On one side of a bacterial endonuclease, two helical stretches and the short loop between them present a mixed surface of aromatic rings, small polar residues and charged side chains, most of them positive. The binder that covers this patch is an antibody Fv, made of a heavy and a light variable domain. Every structure and binding effect described here is a computed prediction, and none has been measured in a laboratory.

Target sequence: MKYWVYALWSESHDKIYVGFTNNLERRLSQHANGESTYTRKFRPWQCFFTEMASTKEEALKKETYYKSGWGRRRLQKELEEWQSGRMRQS

Starting binder: VH: QVQLVQSGAEVKKPGASVKVSCKASGYTFTSHDIHWVRQAPGQGLEWMGFIEPKDGEIKYNEKFRGKATMTSDTSASTAYMELSSLRSDDTAVYYCARPDIKTPTLDYWGQGTTVTVSS VL: DIVMTQSPSTLSASVGDRVTITCKASQDIKFFLAWYQQKPGKAPKLLISDATSLQSGVPSRFSGSGSGTEFTLTISSLQPDDFATYFCQQNDDTSATFGQGTKLEIK

Modelled complex:
């Protein structure tokens, strides 16, 4: 079973949220529809990063990493790259 | 094969400065940070900070702010650390090291550069 | 500031012994701990990352365990090549702090 670690950006609140799931499409819809207490408050969100994991244990370790100081540093760099690509297309 | 080769040993007098080099090969220099670690004689390892060659981001251990200056030259695949206003307690072996991409687990180390400060 | 404390500072042991070195963190660092081995006159060598993950080429007699604030490096049967100084390092925050080291000597 595949698992996904993902990162969302709230442009209006300048916040990054990290989670994991075995169904990325459904989970992203849940966040967009306000079905998660924390993320509801800071909508809308944009998904700028996903990373696959082969097991739940691997996904939990990746999620924990992206919530760490080093992981947050990496996500900020990924966000900046994603923003640059989006701006060039617009 | 990843390799970090450092400049040779230095003997300096108090008040002088020294610039240690760390030449990288076997990987894309801008893809990883370079960390600096010191080890005084008979002592443990002391993390000094890192430089990111791609962006020039630098983080110093506050103990070494003002003492150490980290730079890099991407065209030469080389990181540098300059120590200023040398004192006898700056006598140590200085290592450069490359971390894993995700975390600062230092999987490749230079051979070390001995800096001796004596009057 | 995260402080890493190793124990013991010096350990005397014989070839064939099972030895254990402990590293304590001043706060919860989850699994973000590495172990290094250093021989006199040489650069440190990474043994274990993420508390338990053995680096390629490191003998299986080395193992790591623990999470949170207390971590252990174990050598199941000491070999002559294992007499060295061992360091832990936290990498939960961007400061990468080392423990003070444990010197493993021949008894």
């Amino acid at each position: 079973m595949k698992y996904w670690v993902y990162a969302l950006w709230s442009e209006s609140h300048d916040k990054i949220y990290v989670g994991f799931t075995n169904n990325l499409e459904r989970r992203l819809s849940q966040h967009a529809n306000g079905e998660s207490t924390y993320t509801r408050k800071f909508r809308p969100w944009q998904c700028f990063f996903t990373e696959m994991a082969s097991t739940k244990e691997e996904a939990l370790k990746k999620e924990t990493y992206y919530k760490s100081g080093w992981g947050r540093r990496r996500l900020q760099k990924e966000l900046e790259e994603w923003q640059s690509g989006r701006m060039r297309q617009s | 094969q990843v390799q970090l080769v450092q400049s040779g040993a230095e003997v300096k007098k108090p008040g002088a400065s020294v610039k240690v080099s760390c030449k990288a090969s076997g990987y894309t220099f801008t893809s990883h940070d370079i960390h600096w670690v010191r080890q005084a004689p008979g002592q443990g390892l002391e993390w000094m900070g890192f430089i990111e060659p791609k962006d020039g981001e630098i983080k110093y251990n506050e103990k070494f702010r003002g003492k150490a200056t980290m730079t890099s030259d991407t065209s030469a695949s080389t990181a540098y650390m300059e120590l200023s206003s040398l004192r006898s307690d700056d006598t140590a072996v200085y290592y450069c090291a490359r971390p894993d991409i995700k975390t600062p687990t230092l999987d490749y180390w230079g051979q070390g550069t001995t800096v001796t400060v004596s009057s | 500031d995260i402080v890493m404390t190793q124990s013991p500072s010096t350990l005397s042991a014989s070839v064939g012994d099972r030895v254990t070195i402990t590293c304590k963190a001043s706060q919860d660092i989850k699994f973000f701990l590495a172990w290094y081995q250093q021989k006199p006159g040489k650069a440190p060598k990474l043994l274990i990352s993420d508390a338990t993950s053995l680096q390629s080429g490191v003998p299986s007699r080395f193992s790591g365990s623990g999470s949170g604030t207390e971590f252990t490096l174990t050598i199941s049967s000491l070999q002559p090549d294992d007499f060295a100084t061992y360091f832990c390092q936290q990498n939960d925050d961007t400061s990468a702090t080392f423990g003070q080291g444990t010197k493993l000597e021949i008894k």

Numbering runs sequentially along each chain and follows no antibody scheme. Binder residues are always marked heavy or light, and unmarked residues belong to the target. Each step makes one or two changes to the parent sequence, meaning the best design so far, and is judged against it.

Step 1 is light K30L, in CDR-L1, where light Lys30 rests against the target's Thr64. As long as this change is included, the binder is predicted to fall far behind the parent sequence. The variant has no reliable modelled pose, so its contacts cannot be read. Perhaps this site suits a long, flexible side chain with a water-friendly tip better than a branched hydrocarbon.

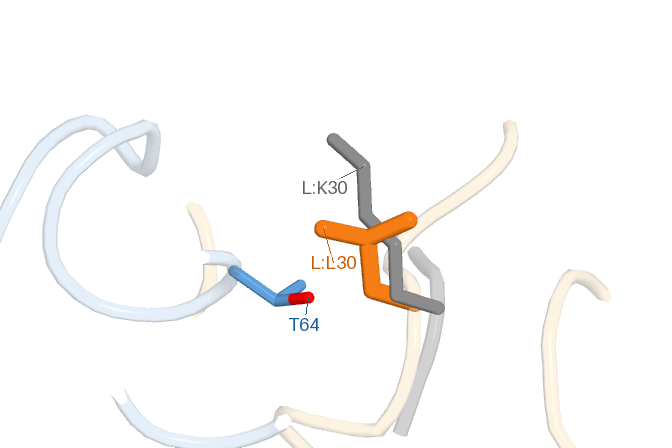
Light K30L overlaid on the parent pose near Thr64, with the old side chain gray, the new one orange and the target blue. Throughout, dashed lines are the polar contacts of just the one model drawn; the description keeps to bonds found in a majority of the models.

Step 2 moves one position along to light F31M, replacing a ring that lies against Lys61 and Thr64. The variant behaves in the prediction as a severely compromised binder, with no clear placement on the target. Methionine is hydrophobic too, which suggests that the flat, rigid shape of the ring matters here.

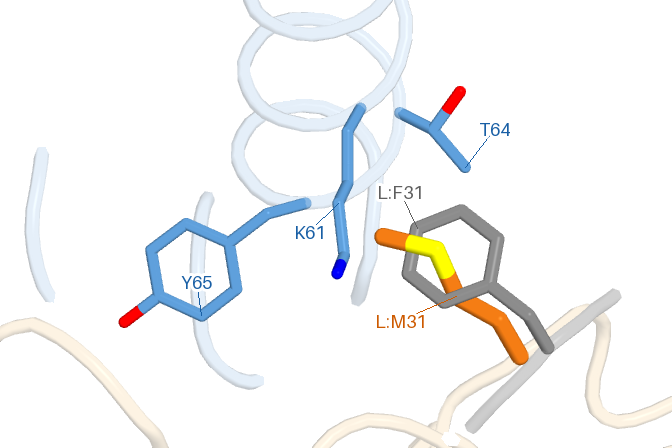
Light F31M with the target's Lys61, Thr64 and Tyr65.

Step 3 combines heavy E52Q/light D92Q. Heavy Glu52, in CDR-H2, forms salt bridges with Arg73 and Lys77, while light Asp92, in CDR-L3, shares a backbone-to-backbone hydrogen bond with Gly69. This variant is one to drop, as it is expected to bind worse. Its pose is uncertain. Removing two negative charges opposite a basic surface is a plausible cost, though their shares cannot be separated.

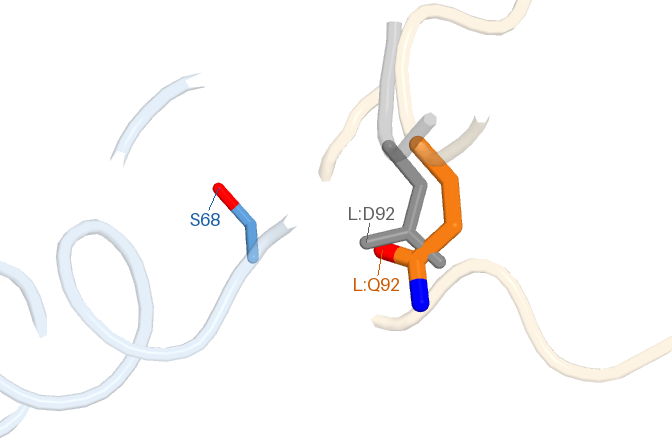
Light D92Q overlaid on the parent pose beside Ser68.

Step 4 tries heavy E57D/light F32V. Heavy Glu57 pairs with Arg73 and Lys77, and light Phe32 nestles against Thr64, Tyr65 and Ser68. With both changes included, the binder is predicted to underperform the parent sequence. No dependable structure emerges, but both replacements are shorter, so either might fail to reach its partners.

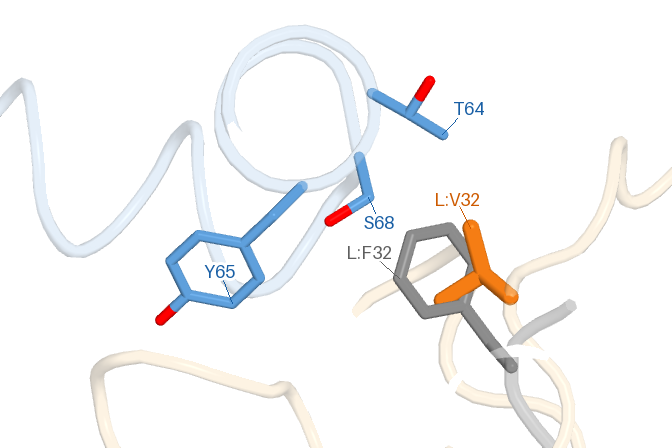
Light F32V with the target's Thr64, Tyr65 and Ser68.

Step 5, heavy D33K, reverses a charge in CDR-H1, where heavy Asp33 makes a salt bridge with Arg73. The variant is modelled as a much weaker binder, and where it sits is unclear. A lysine here would probably put one positive charge next to another, turning attraction into repulsion.

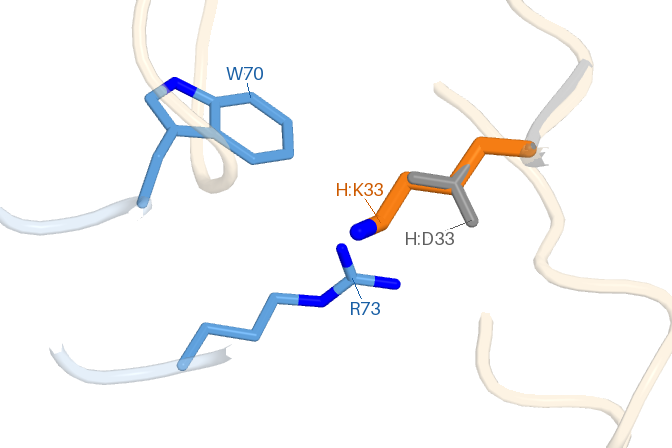
Heavy D33K overlaid on the parent pose near Trp70 and Arg73.

Step 6 is heavy P104E, at a CDR-H3 proline that leans on Trp70. This one is a drop, with far worse predicted binding. There is no trustworthy pose to inspect. Glutamate may be a poor neighbour for the tryptophan ring, and it also lacks proline's ability to restrain the loop.

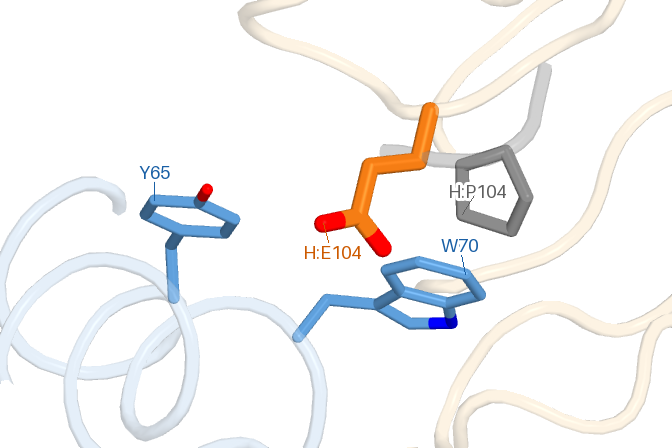
Heavy P104E overlaid on the parent pose near Tyr65 and Trp70.

Step 7 brings heavy H35I/K54A. Heavy His35 touches Trp70, and heavy Lys54 forms a salt bridge with Glu81. As long as this pair is present, the binder is expected to trail the parent sequence. Its new contacts are unresolved. Alanine cannot keep the salt bridge and isoleucine differs in shape from histidine, so either change could be responsible.

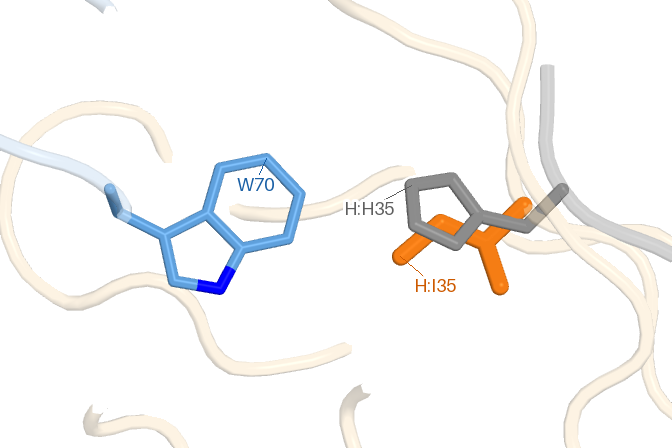
Heavy H35I with the target's Trp70.

Step 8 is heavy K102D. Heavy Lys102, in CDR-H3, has mixed surroundings: a salt bridge with Glu51, a backbone hydrogen bond to Tyr65, and the like charge of Lys62 nearby. The variant comes out as a compromised binder in the prediction, without a well-defined pose. Any benefit near Lys62 may be outweighed by placing an acid opposite Glu51.

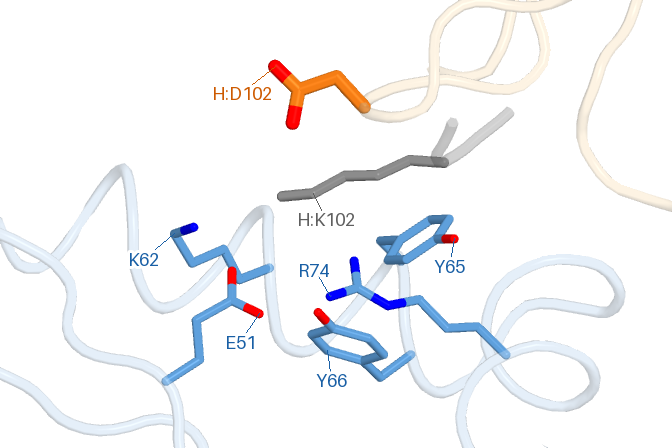
Heavy K102D overlaid on the parent pose among Glu51, Lys62, Tyr65, Tyr66 and Arg74.

Step 9 returns to the proline against Trp70 with heavy P104V. The variant is a drop, computed to bind far worse, and it cannot be placed reliably. Since a small hydrophobic residue fares badly just as a charged one does, the important feature is probably proline's own ring shape or the backbone bend it imposes.

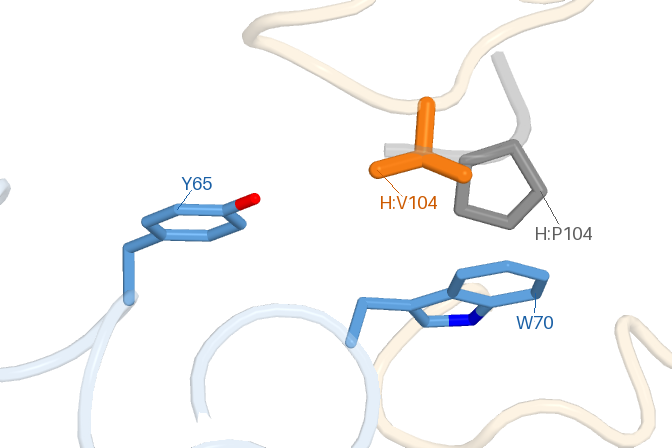
Heavy P104V overlaid on the parent pose near Tyr65 and Trp70.

Step 10, light F31Y, adds a hydroxyl to the ring lying against Lys61 and Thr64. As long as this change is included, the binder is predicted to outbind the parent sequence, so it is carried forward. Light Tyr31 keeps both packing contacts and adds a hydrogen bond to the backbone of Lys61. Unlike methionine, it preserves the ring, and the extra polar anchor likely explains the gain.

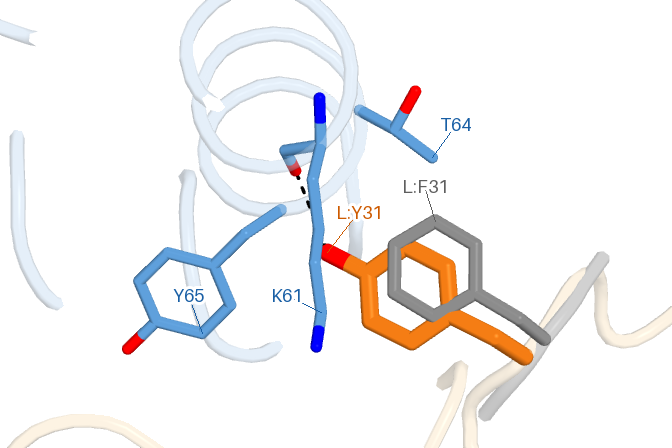
Light F31Y with the target's Lys61, Thr64 and Tyr65.

Step 11 tests heavy P104V/light D93Y on this new parent sequence. Both original residues meet Trp70, heavy Pro104 by packing and light Asp93 through a backbone hydrogen bond. The variant behaves as a badly compromised binder in the calculation, and its pose is in doubt. Heavy P104V alone already carries a large predicted penalty, so little can be concluded about light Tyr93.

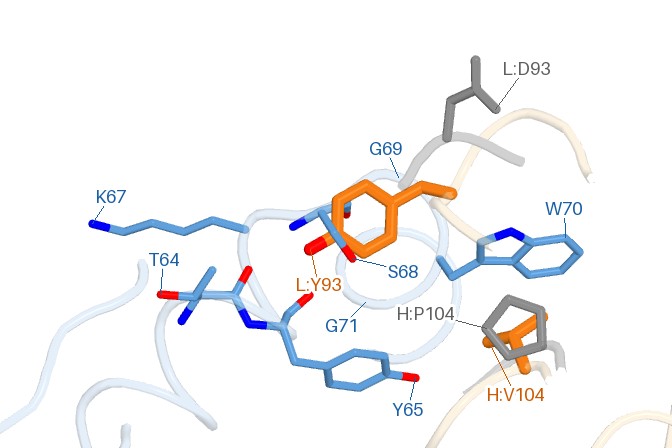
Heavy P104V/light D93Y overlaid on the parent pose around Tyr65, Ser68, Gly69 and Trp70.

Step 12 is light D92E, which lengthens the acid whose backbone bonds to Gly69. For this variant the prediction is no real gain and no real loss, and the parent sequence stays as it is. Light Glu92 makes the same hydrogen bond, as one might expect of a contact that does not use the side chain.

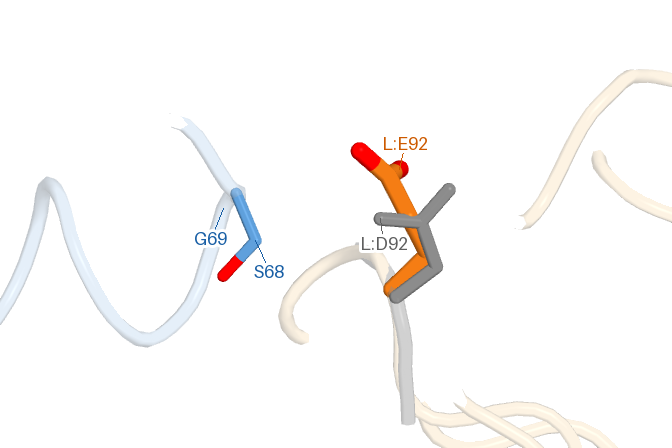
Light D92E with the target's Ser68 and Gly69.

Step 13 makes heavy D33N/E52W. Both original acids pair with Arg73, and heavy Glu52 also lies along Lys77 and forms a salt bridge with it. With these changes in place, the binder is expected to fall well short of the parent sequence, by a large margin. No convincing pose is available. The loss of both charges, the bulk of the new tryptophan, or the two together could account for it.

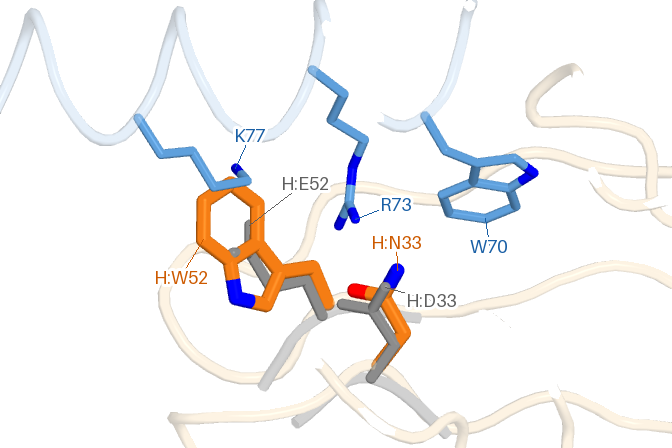
Heavy D33N/E52W overlaid on the parent pose near Trp70, Arg73 and Lys77.

Step 14 pairs two CDR-L3 changes, light D92E/A96L. Light Asp92 has its backbone bond to Gly69, while light Ala96 makes no consistent contact with the target. The variant behaves as an improved binder in the prediction, and both changes join the parent sequence. Light Leu96 now reaches Trp70, and light Glu92 keeps the backbone bond while also touching Ser68. Because light D92E alone makes little difference, the leucine probably supplies the gain by filling space beside the tryptophan.

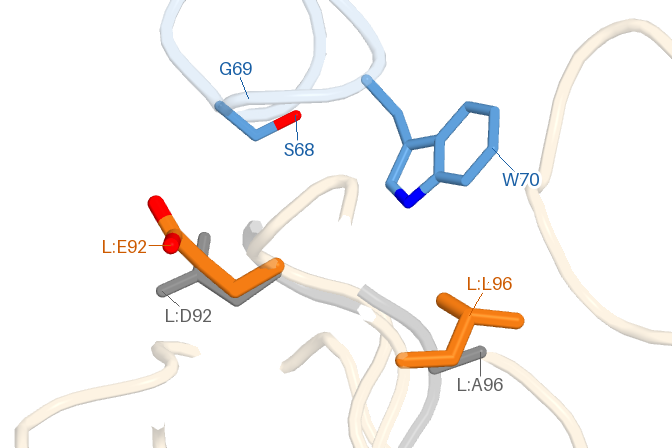
Light D92E/A96L with the target's Ser68, Gly69 and Trp70.

Step 15 is light T94E, at a threonine that sits against Trp70 and Arg73. The variant is a drop, predicted to bind worse. Yet light Glu94 keeps both contacts and adds a salt bridge with Arg73, and light Ser95 gains a backbone hydrogen bond to Trp70. These contacts do not explain the loss. One possibility is that Arg73 already has enough acidic partners, and another does not repay the cost of shedding its water.

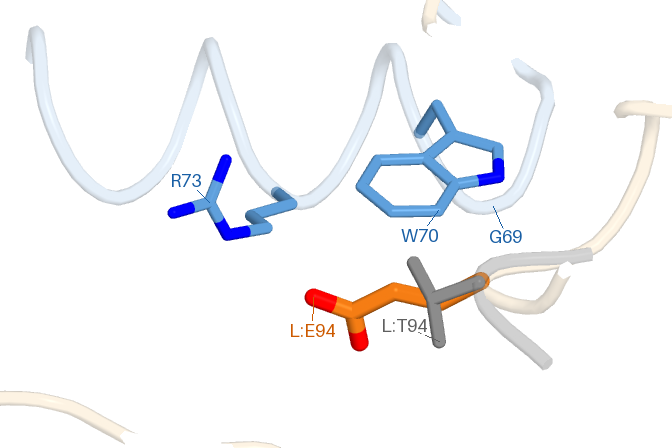
Light T94E with the target's Gly69, Trp70 and Arg73.

Step 16 tries heavy D33I/E52D. In the current parent sequence, heavy Asp33 pairs with Arg73, while heavy Glu52 rests on Lys77 and pairs with its charge. As long as both changes are included, the binder is predicted to outbind the parent sequence, and both are kept. Heavy Ile33 now presses against Trp70, and heavy Asp52 takes up a salt bridge with Arg73. The pair appears to add hydrophobic contact while keeping the arginine partnered, although neither change is tested alone.

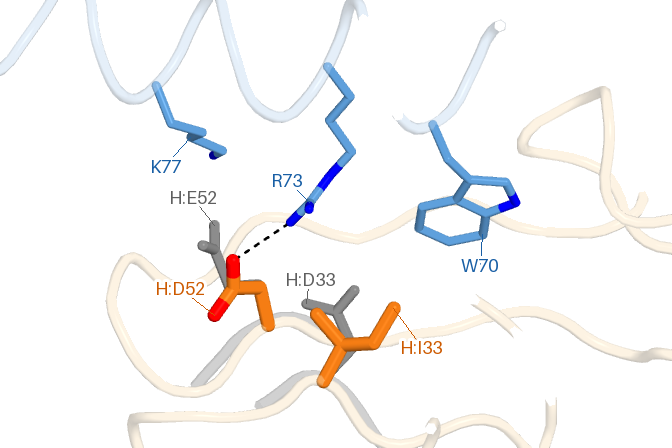
Heavy D33I/E52D with the target's Trp70, Arg73 and Lys77.

Step 17 combines heavy D52Q/light T94L. Heavy Asp52 holds that salt bridge with Arg73, and light Thr94 touches Gly69, Trp70 and Arg73. The variant is modelled as a poorer binder. Heavy Gln52 offers the arginine only a hydrogen bond, while light Leu94 keeps the same neighbours. Elsewhere, heavy Lys102 gains a backbone hydrogen bond to Tyr65 but comes near the like charge of Lys62. The lost salt bridge is a reasonable suspect, though the larger leucine may contribute.

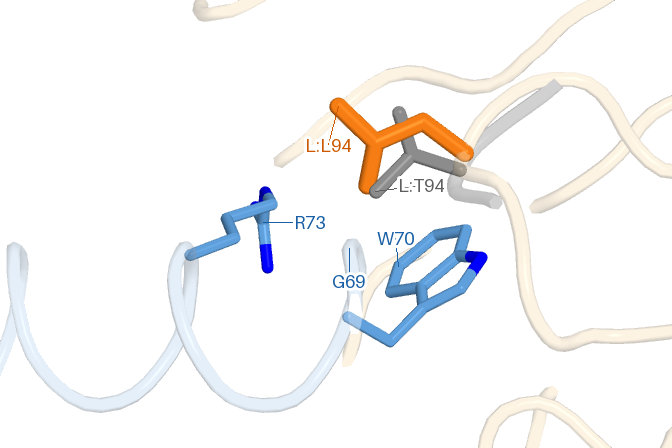
Light T94L with the target's Gly69, Trp70 and Arg73.

Step 18 is light F32Y/L96I. Light Phe32 lies against Thr64, Tyr65 and Ser68, and light Leu96 against Trp70. This variant is a drop, with far weaker predicted binding. Light Tyr32 still touches Thr64 and Ser68 but trades its packing against Tyr65 for a hydrogen bond to that residue's backbone. Light Ile96 stays on Trp70, light Asn91 gains a backbone hydrogen bond to Trp70, and light Asp50 stops packing against Lys61. Such modest shifts do not readily explain so large a loss, though a snug site might tolerate neither an added hydroxyl nor a relocated branch.

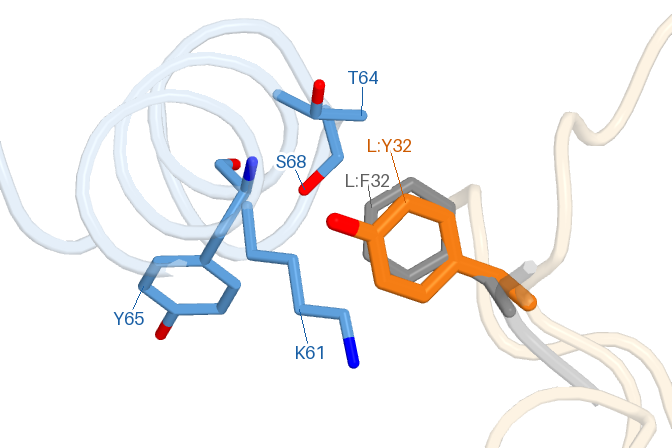
Light F32Y with the target's Lys61, Thr64, Tyr65 and Ser68.

The best design of the series is the one from step 16, carrying heavy D33I/E52D and light F31Y/D92E/A96L. It is predicted to bind far better than the starting binder, and its interface is modelled with confidence.

Final binder: VH: QVQLVQSGAEVKKPGASVKVSCKASGYTFTSHIIHWVRQAPGQGLEWMGFIDPKDGEIKYNEKFRGKATMTSDTSASTAYMELSSLRSDDTAVYYCARPDIKTPTLDYWGQGTTVTVSS VL: DIVMTQSPSTLSASVGDRVTITCKASQDIKYFLAWYQQKPGKAPKLLISDATSLQSGVPSRFSGSGSGTEFTLTISSLQPDDFATYFCQQNEDTSLTFGQGTKLEIK

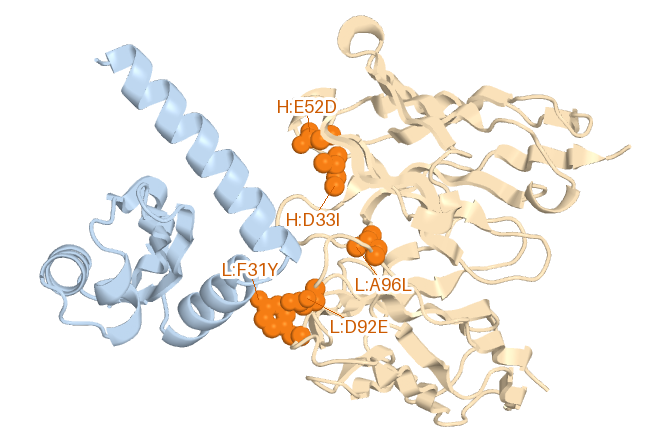
The whole final complex, with the target pale blue, the binder pale orange and the side chains that differ from the start as orange spheres.

The predictions favor a binder that surrounds Trp70 with close-fitting, largely nonpolar side chains. Heavy Ile33, heavy His35, heavy Phe50, heavy Pro104, light Thr94 and light Leu96 share that job, and two of the three improvements add a contact with this ring. Beside it, the favored design matches charges: heavy Asp52, heavy Asp55 and heavy Glu57 cover Arg73 and Lys77 between them, and heavy Lys54 answers Glu81.

From Lys61 to Ser68, the predicted preference is for aromatic rings, with tyrosine at light 31 and phenylalanine at light 32, supported by light Lys30 on Thr64 and light Asp50 paired with Lys61. CDR-L3 adds backbone hydrogen bonds to Gly69 and Trp70, and either acid serves at light 92.

The predictions argue against replacing heavy Pro104, removing the ring at light 31, or putting lysine at heavy 33, aspartate at heavy 102 or leucine at light 30. Every variant that neutralizes heavy 52 also ranks lower, though always alongside a second change. Nor is an extra polar contact enough on its own, as glutamate at light 94 shows. The favored changes add contact while preserving the existing aromatic packing and leaving Arg73 and Lys77 with acidic partners.